# Substitutions in a minibinder against a Stackebrandtia methyltransferase

The target was methyltransferase type 12 from Stackebrandtia.

Target sequence: MSNDGFVWSAEASDLAKAAQSDGEFYRLMAAELLRPDDRLAVDFGCGGGGMALALRDRAAETGQATRVVGLDAHEEVFTTVAADNPDLGFAVASFEDSPEQLRAAAGGAPDLVWARGALHHADDEQVALRTLAEVLADGGVIALAEGGTTAACLPNYLGIGKPGLDKRLNAAADEAARRRMADLKPMPYGWLTGLRNAGFIDVTTRNILFDKPAPLEGADLDHVLRKFAKQIEWSEDLLSPEDLECWRRLLDPDDPVWLGLRDDLFYLAAQSVHIGRKP

Starting binder: MKKLEDMTEEDFEDSLFMVKQLVRAAEHGLKMIESGDKGAKEFVSGVLKKMKEQREESPVFLELGNEEFIENYKKMLEAIEIFEEYLKKQ

All structures and changes in binding described here were predicted, with none measured experimentally.

## 1. F17→Y + H28→E + K50→L

In the starting binder, F17 lay against target L225, R226 and A229, H28 against target D254, and K50 against target L221. The mutant ranked far lower, so the starting design remained the parent sequence, the best so far on which each mutant was built. No reliable pose emerged. Repulsion between E28 and target D254 was one possible cause.

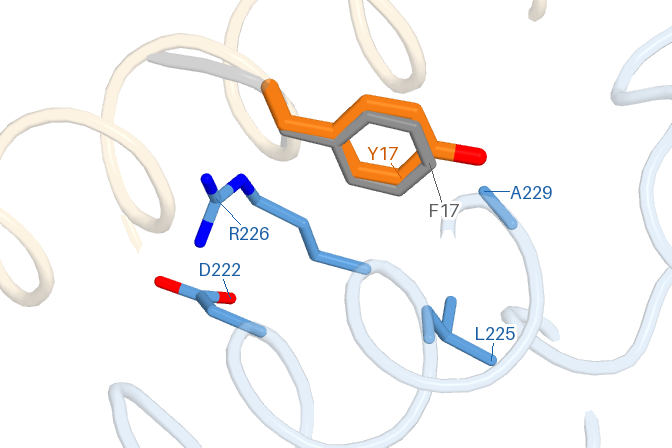
F17→Y overlaid on the parent pose near target D222, L225, R226 and A229, with the old side chain gray, the new one orange and target residues blue. Dashes in these pictures mark polar contacts in a single prediction; only those that persist from model to model count as bonds in the text.

## 2. E10→D + F17→L

On binder helix 1, E10 only grazed target H223, R226 and K230, while F17 covered target L225, R226 and A229. This pair ranked far lower and was dropped. Its placement was uncertain, but leucine may have filled the ring's space poorly.

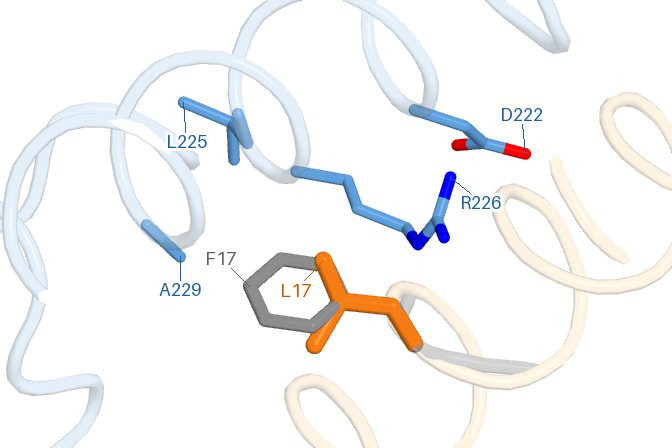
F17→L overlaid on the parent pose near target L225, R226 and A229.

## 3. Q21→K + F43→W + K50→R

Binder Q21 hydrogen-bonded to the target's L251 backbone and touched its P253. On helix 2, F43 met target L261 and K50 met target L221. Ranking far higher, this mutant became the parent sequence.

All three positions kept those contacts. K21 also reached target W258, W43 spread across target P253, D254 and D255, and R50 hydrogen-bonded to the target's G260 backbone. Binder A25, V47 and E53 gained packing against target W258, L261 and E217, respectively. The larger indole and guanidinium groups plausibly fitted the target's loop better, though no substitution was tested alone.

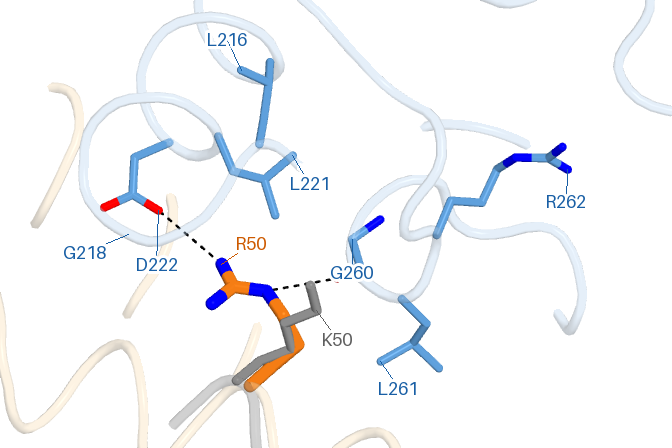
K50→R near target L221, G260, L261 and R262.

## 4. F17→L + E57→R

Binder F17 rested on the target helix at L225, R226 and A229, and binder E57 touched target loop residue G218. The mutant ranked far below the parent sequence and could not be placed reliably. A repeat loss with leucine suggested that the phenyl ring mattered, although R57 could have contributed.

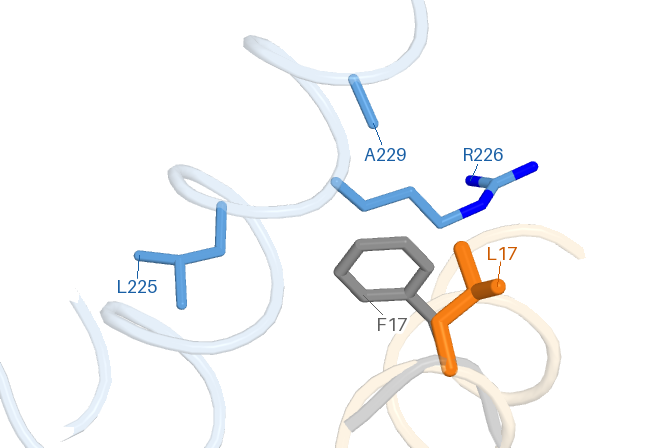
F17→L superimposed on the parent pose beside target L225, R226 and A229.

## 5. D14→E + E57→Y

Binder D14 touched target D222, hydrogen-bonded to target H223 and formed a salt bridge with target R226, while E57 met target G218. The result ranked far lower, without a dependable pose. Glutamate's extra methylene may have misaligned those polar bonds, or tyrosine may have crowded the loop.

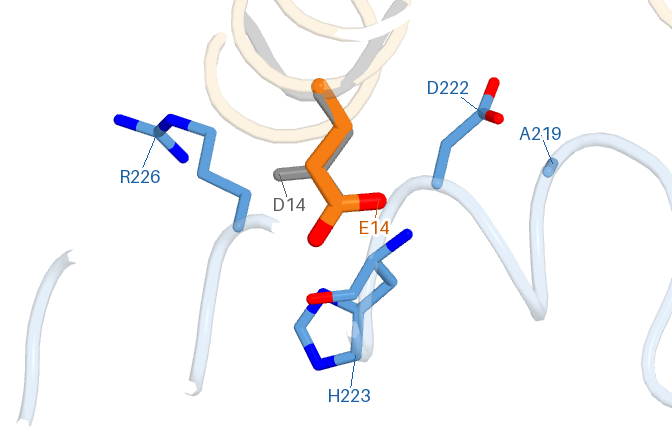
D14→E overlaid on the parent pose near target D222, H223 and R226.

## 6. F17→E + W43→E

Binder F17 covered the target helix around L225, and binder W43 covered target P253 through D255 and L261. Replacing both gave a far lower rank and no trustworthy complex. The glutamates probably sacrificed nonpolar packing and brought negative charge near the target's aspartates.

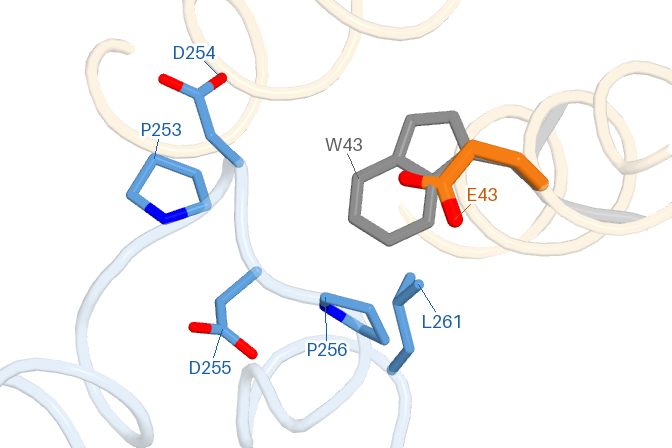
W43→E overlaid on the parent pose near target P253, D254, D255 and L261.

## 7. G39→E + R50→K + G65→K

Binder G39, in helix 2, and G65, in a loop, had no consistent target contact. R50 touched target L221 and bonded to the target's G260 backbone. This combination ranked far lower, with its placement unresolved. Returning to lysine may have cost that bond, and replacing the glycines could have strained the fold.

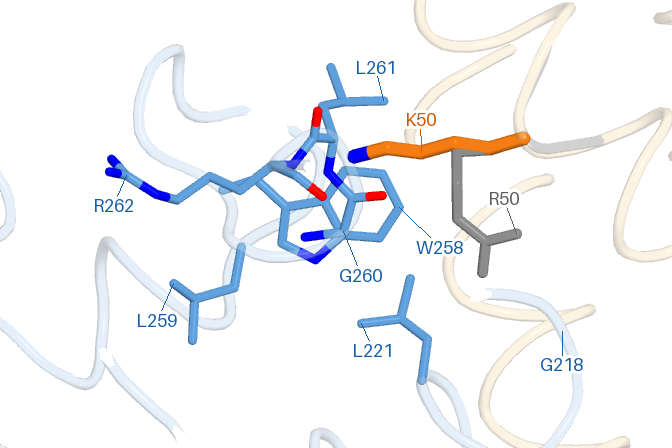
R50→K superimposed on the parent pose beside target L221, G260 and R262.

## 8. M18→T + R24→E + E53→D

Binder M18 nestled among target L221, D222, L225 and W258. R24 formed salt bridges with target D252 and D254, and E53 sat near target E217. The mutant ranked far lower and lacked a reliable pose. Threonine may have underfilled the hydrophobic patch, while E24 would have faced like charges.

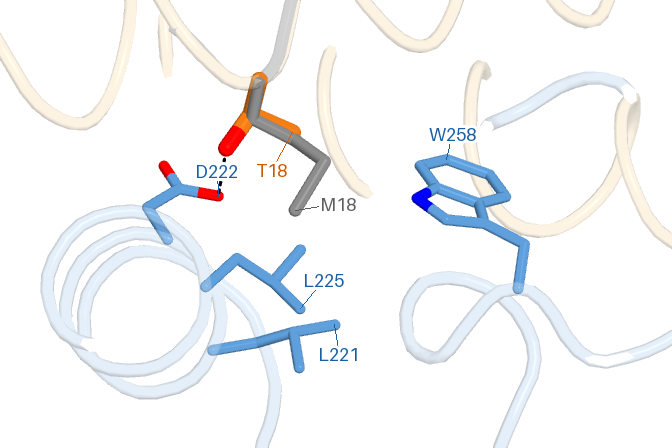
M18→T near target L221, D222, L225 and W258.

## 9. D14→Q + L22→F

Binder D14 bonded to target H223 and R226, and L22 leaned on target W258. These substitutions ranked far lower, leaving the parent sequence in place. No clear pose emerged, but neutral glutamine could not have kept the salt bridge, and phenylalanine might have crowded the tryptophan.

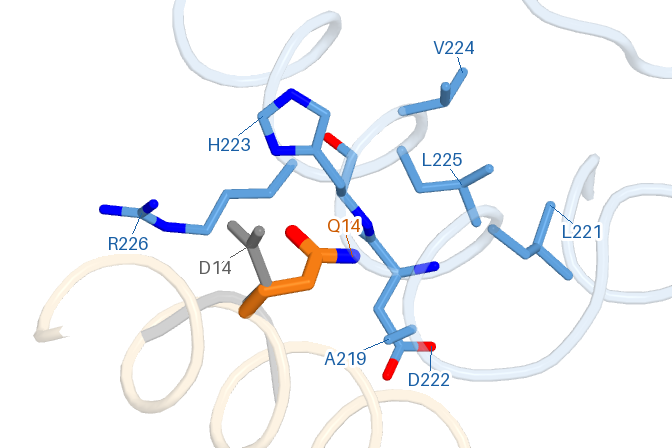
D14→Q overlaid on the parent pose near target D222, H223 and R226.

## 10. R24→M + E53→Q

Binder R24 paired with target D252 and D254 and touched target P253, while E53 lay against the similarly charged target E217. The mutant ranked higher, and both substitutions were carried forward.

M24 kept the proline contact without the salt bridges, and Q53 still touched target E217. Relief of charge repulsion could explain the gain, with the salt bridges perhaps worth less than they appeared, but the two effects were not separated.

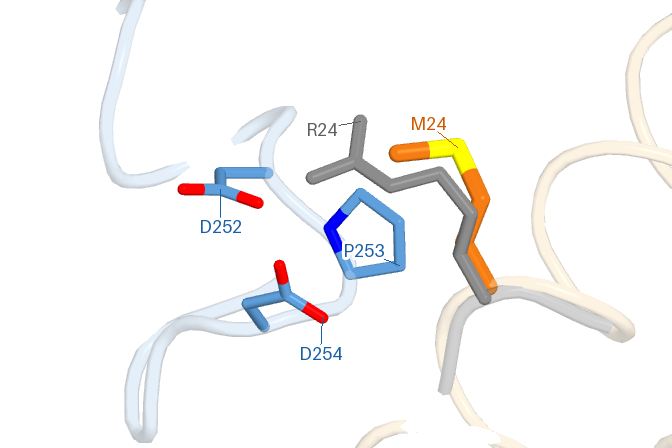
R24→M beside target D252, P253 and D254.

## 11. K21→D + M24→K + R50→M

Binder K21 bonded to the target backbone at L251, and binder R50 did so at target G260 and R262. M24 rested on target P253. This mutant ranked far below the new parent sequence and had no dependable pose. Neither aspartate nor methionine side chains can donate those hydrogen bonds, which may explain the loss.

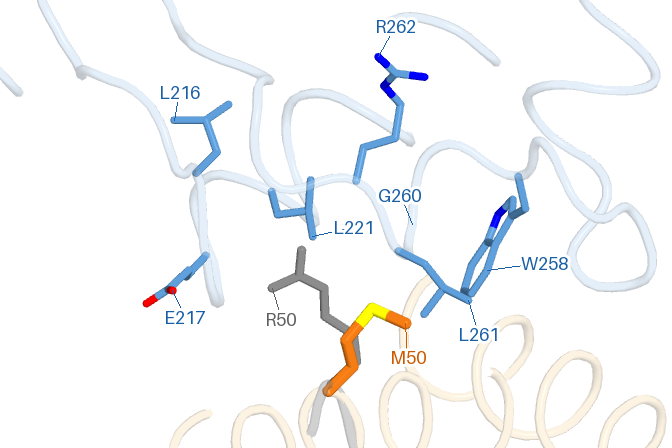
R50→M overlaid on the parent pose near target L221, G260 and R262.

## 12. E13→D + M18→I

Binder E13 formed a salt bridge with target R226, and M18 contacted target L221, D222, L225 and W258. The pair ranked far lower.

D13 kept the salt bridge, but I18 no longer reached target L221 or W258. Binder K21 and R50 lost their bonds to the target backbone at L251 and R262, respectively. New contacts, W43 with target D254 and R50 with target D222, evidently did not compensate. The shorter, branched isoleucine was the likelier cause.

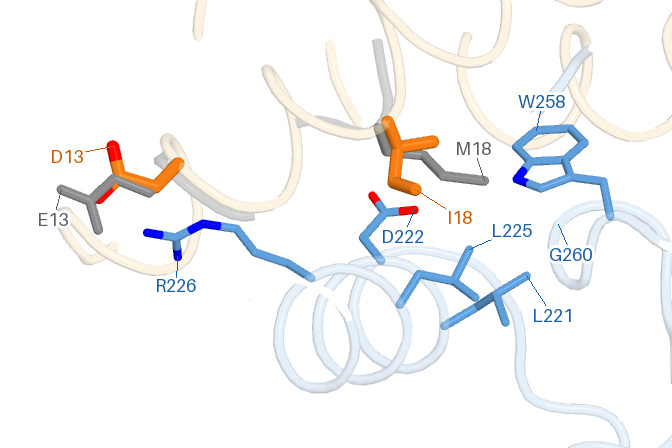
E13→D + M18→I near target L221, D222, L225, R226 and W258.

## 13. E13→I + H28→Y

Binder E13 paired with target R226, while H28 touched target D254 and hydrogen-bonded to its backbone. A far lower rank followed, with no reliable placement. Isoleucine removed a charge partner, and tyrosine may have been too bulky to preserve the backbone bond.

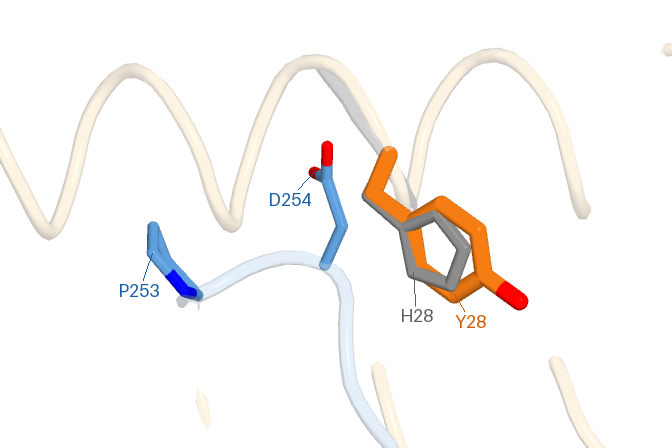
H28→Y superimposed on the parent pose beside target P253 and D254.

## 14. D14→E + A25→M

Binder D14 engaged target D222, H223 and R226, and A25 fitted against target P253 and W258. Lengthening both ranked far lower and left the pose uncertain. Glutamate again seemed a poor replacement for aspartate, though methionine could also have overfilled the alanine's space.

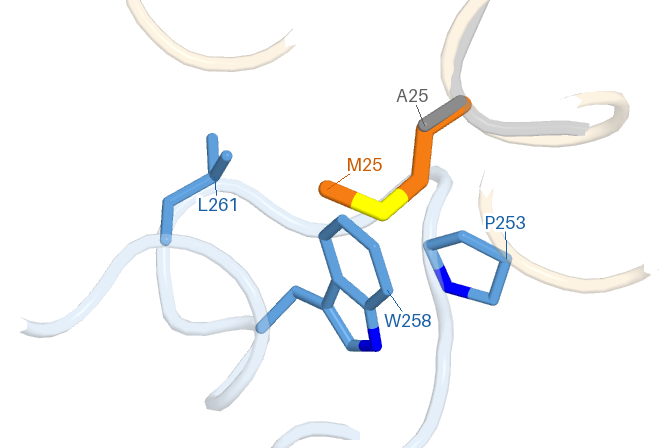
A25→M overlaid on the parent pose near target P253, W258 and L261.

## 15. H28→K + E57→H

Binder H28 bonded to the target's D254 backbone, while E57 touched target G218 and bonded to the target's A219 backbone. This mutant ranked higher and replaced the parent sequence.

Both backbone bonds survived, and H57 added packing on target A219 and a hydrogen bond to target D222. Adding a lysine and removing a carboxylate probably suited this acidic surface, although their separate contributions were unknown.

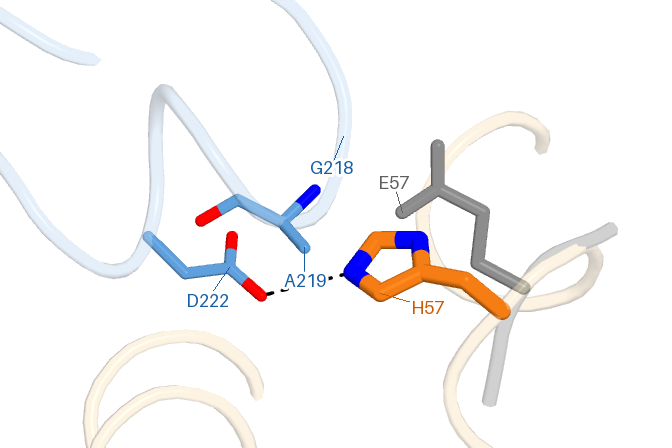
E57→H beside target G218, A219 and D222.

## The final design and what the predictions favored

Mutant 15 was the best overall and ranked far higher than the start. It carried Q21→K + R24→M + H28→K + F43→W + K50→R + E53→Q + E57→H.

Final binder: MKKLEDMTEEDFEDSLFMVKKLVMAAEKGLKMIESGDKGAKEWVSGVLKRMKQQREHSPVFLELGNEEFIENYKKMLEAIEIFEEYLKKQ

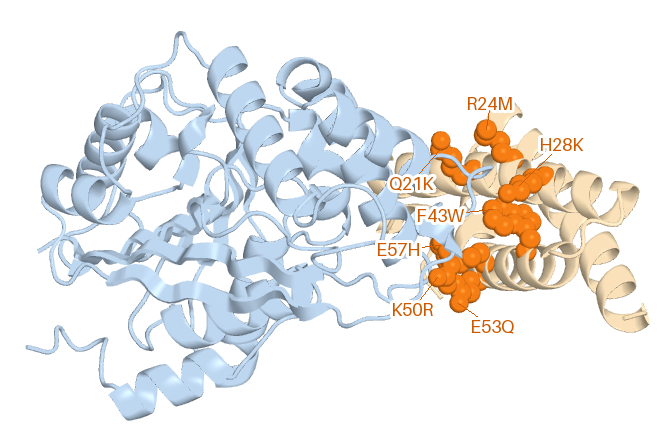
The final complex, with the target pale blue, the binder pale orange and side chains that differ from the start as orange spheres.

Because substitutions always came in groups, preferences at single positions remained inferences. Against the target helix, the predictions favored a short acid at binder position 14, phenylalanine at 17 and a long, flexible methionine at 18. Along the target's L251 to R262 stretch, they favored nonpolar packing from binder L22, M24, a small A25 and a broad W43, with long hydrogen-bond donors at 21, 28 and 50 reaching the target backbone. Near target E217 and D222, they favored polar, nonacidic side chains such as binder Q53, Q54 and H57.

The predictions disfavored mutants that lengthened or neutralized binder D14, replaced F17, shortened M18 or R50, enlarged L22 or A25, or aimed new carboxylates at the target's acidic loop.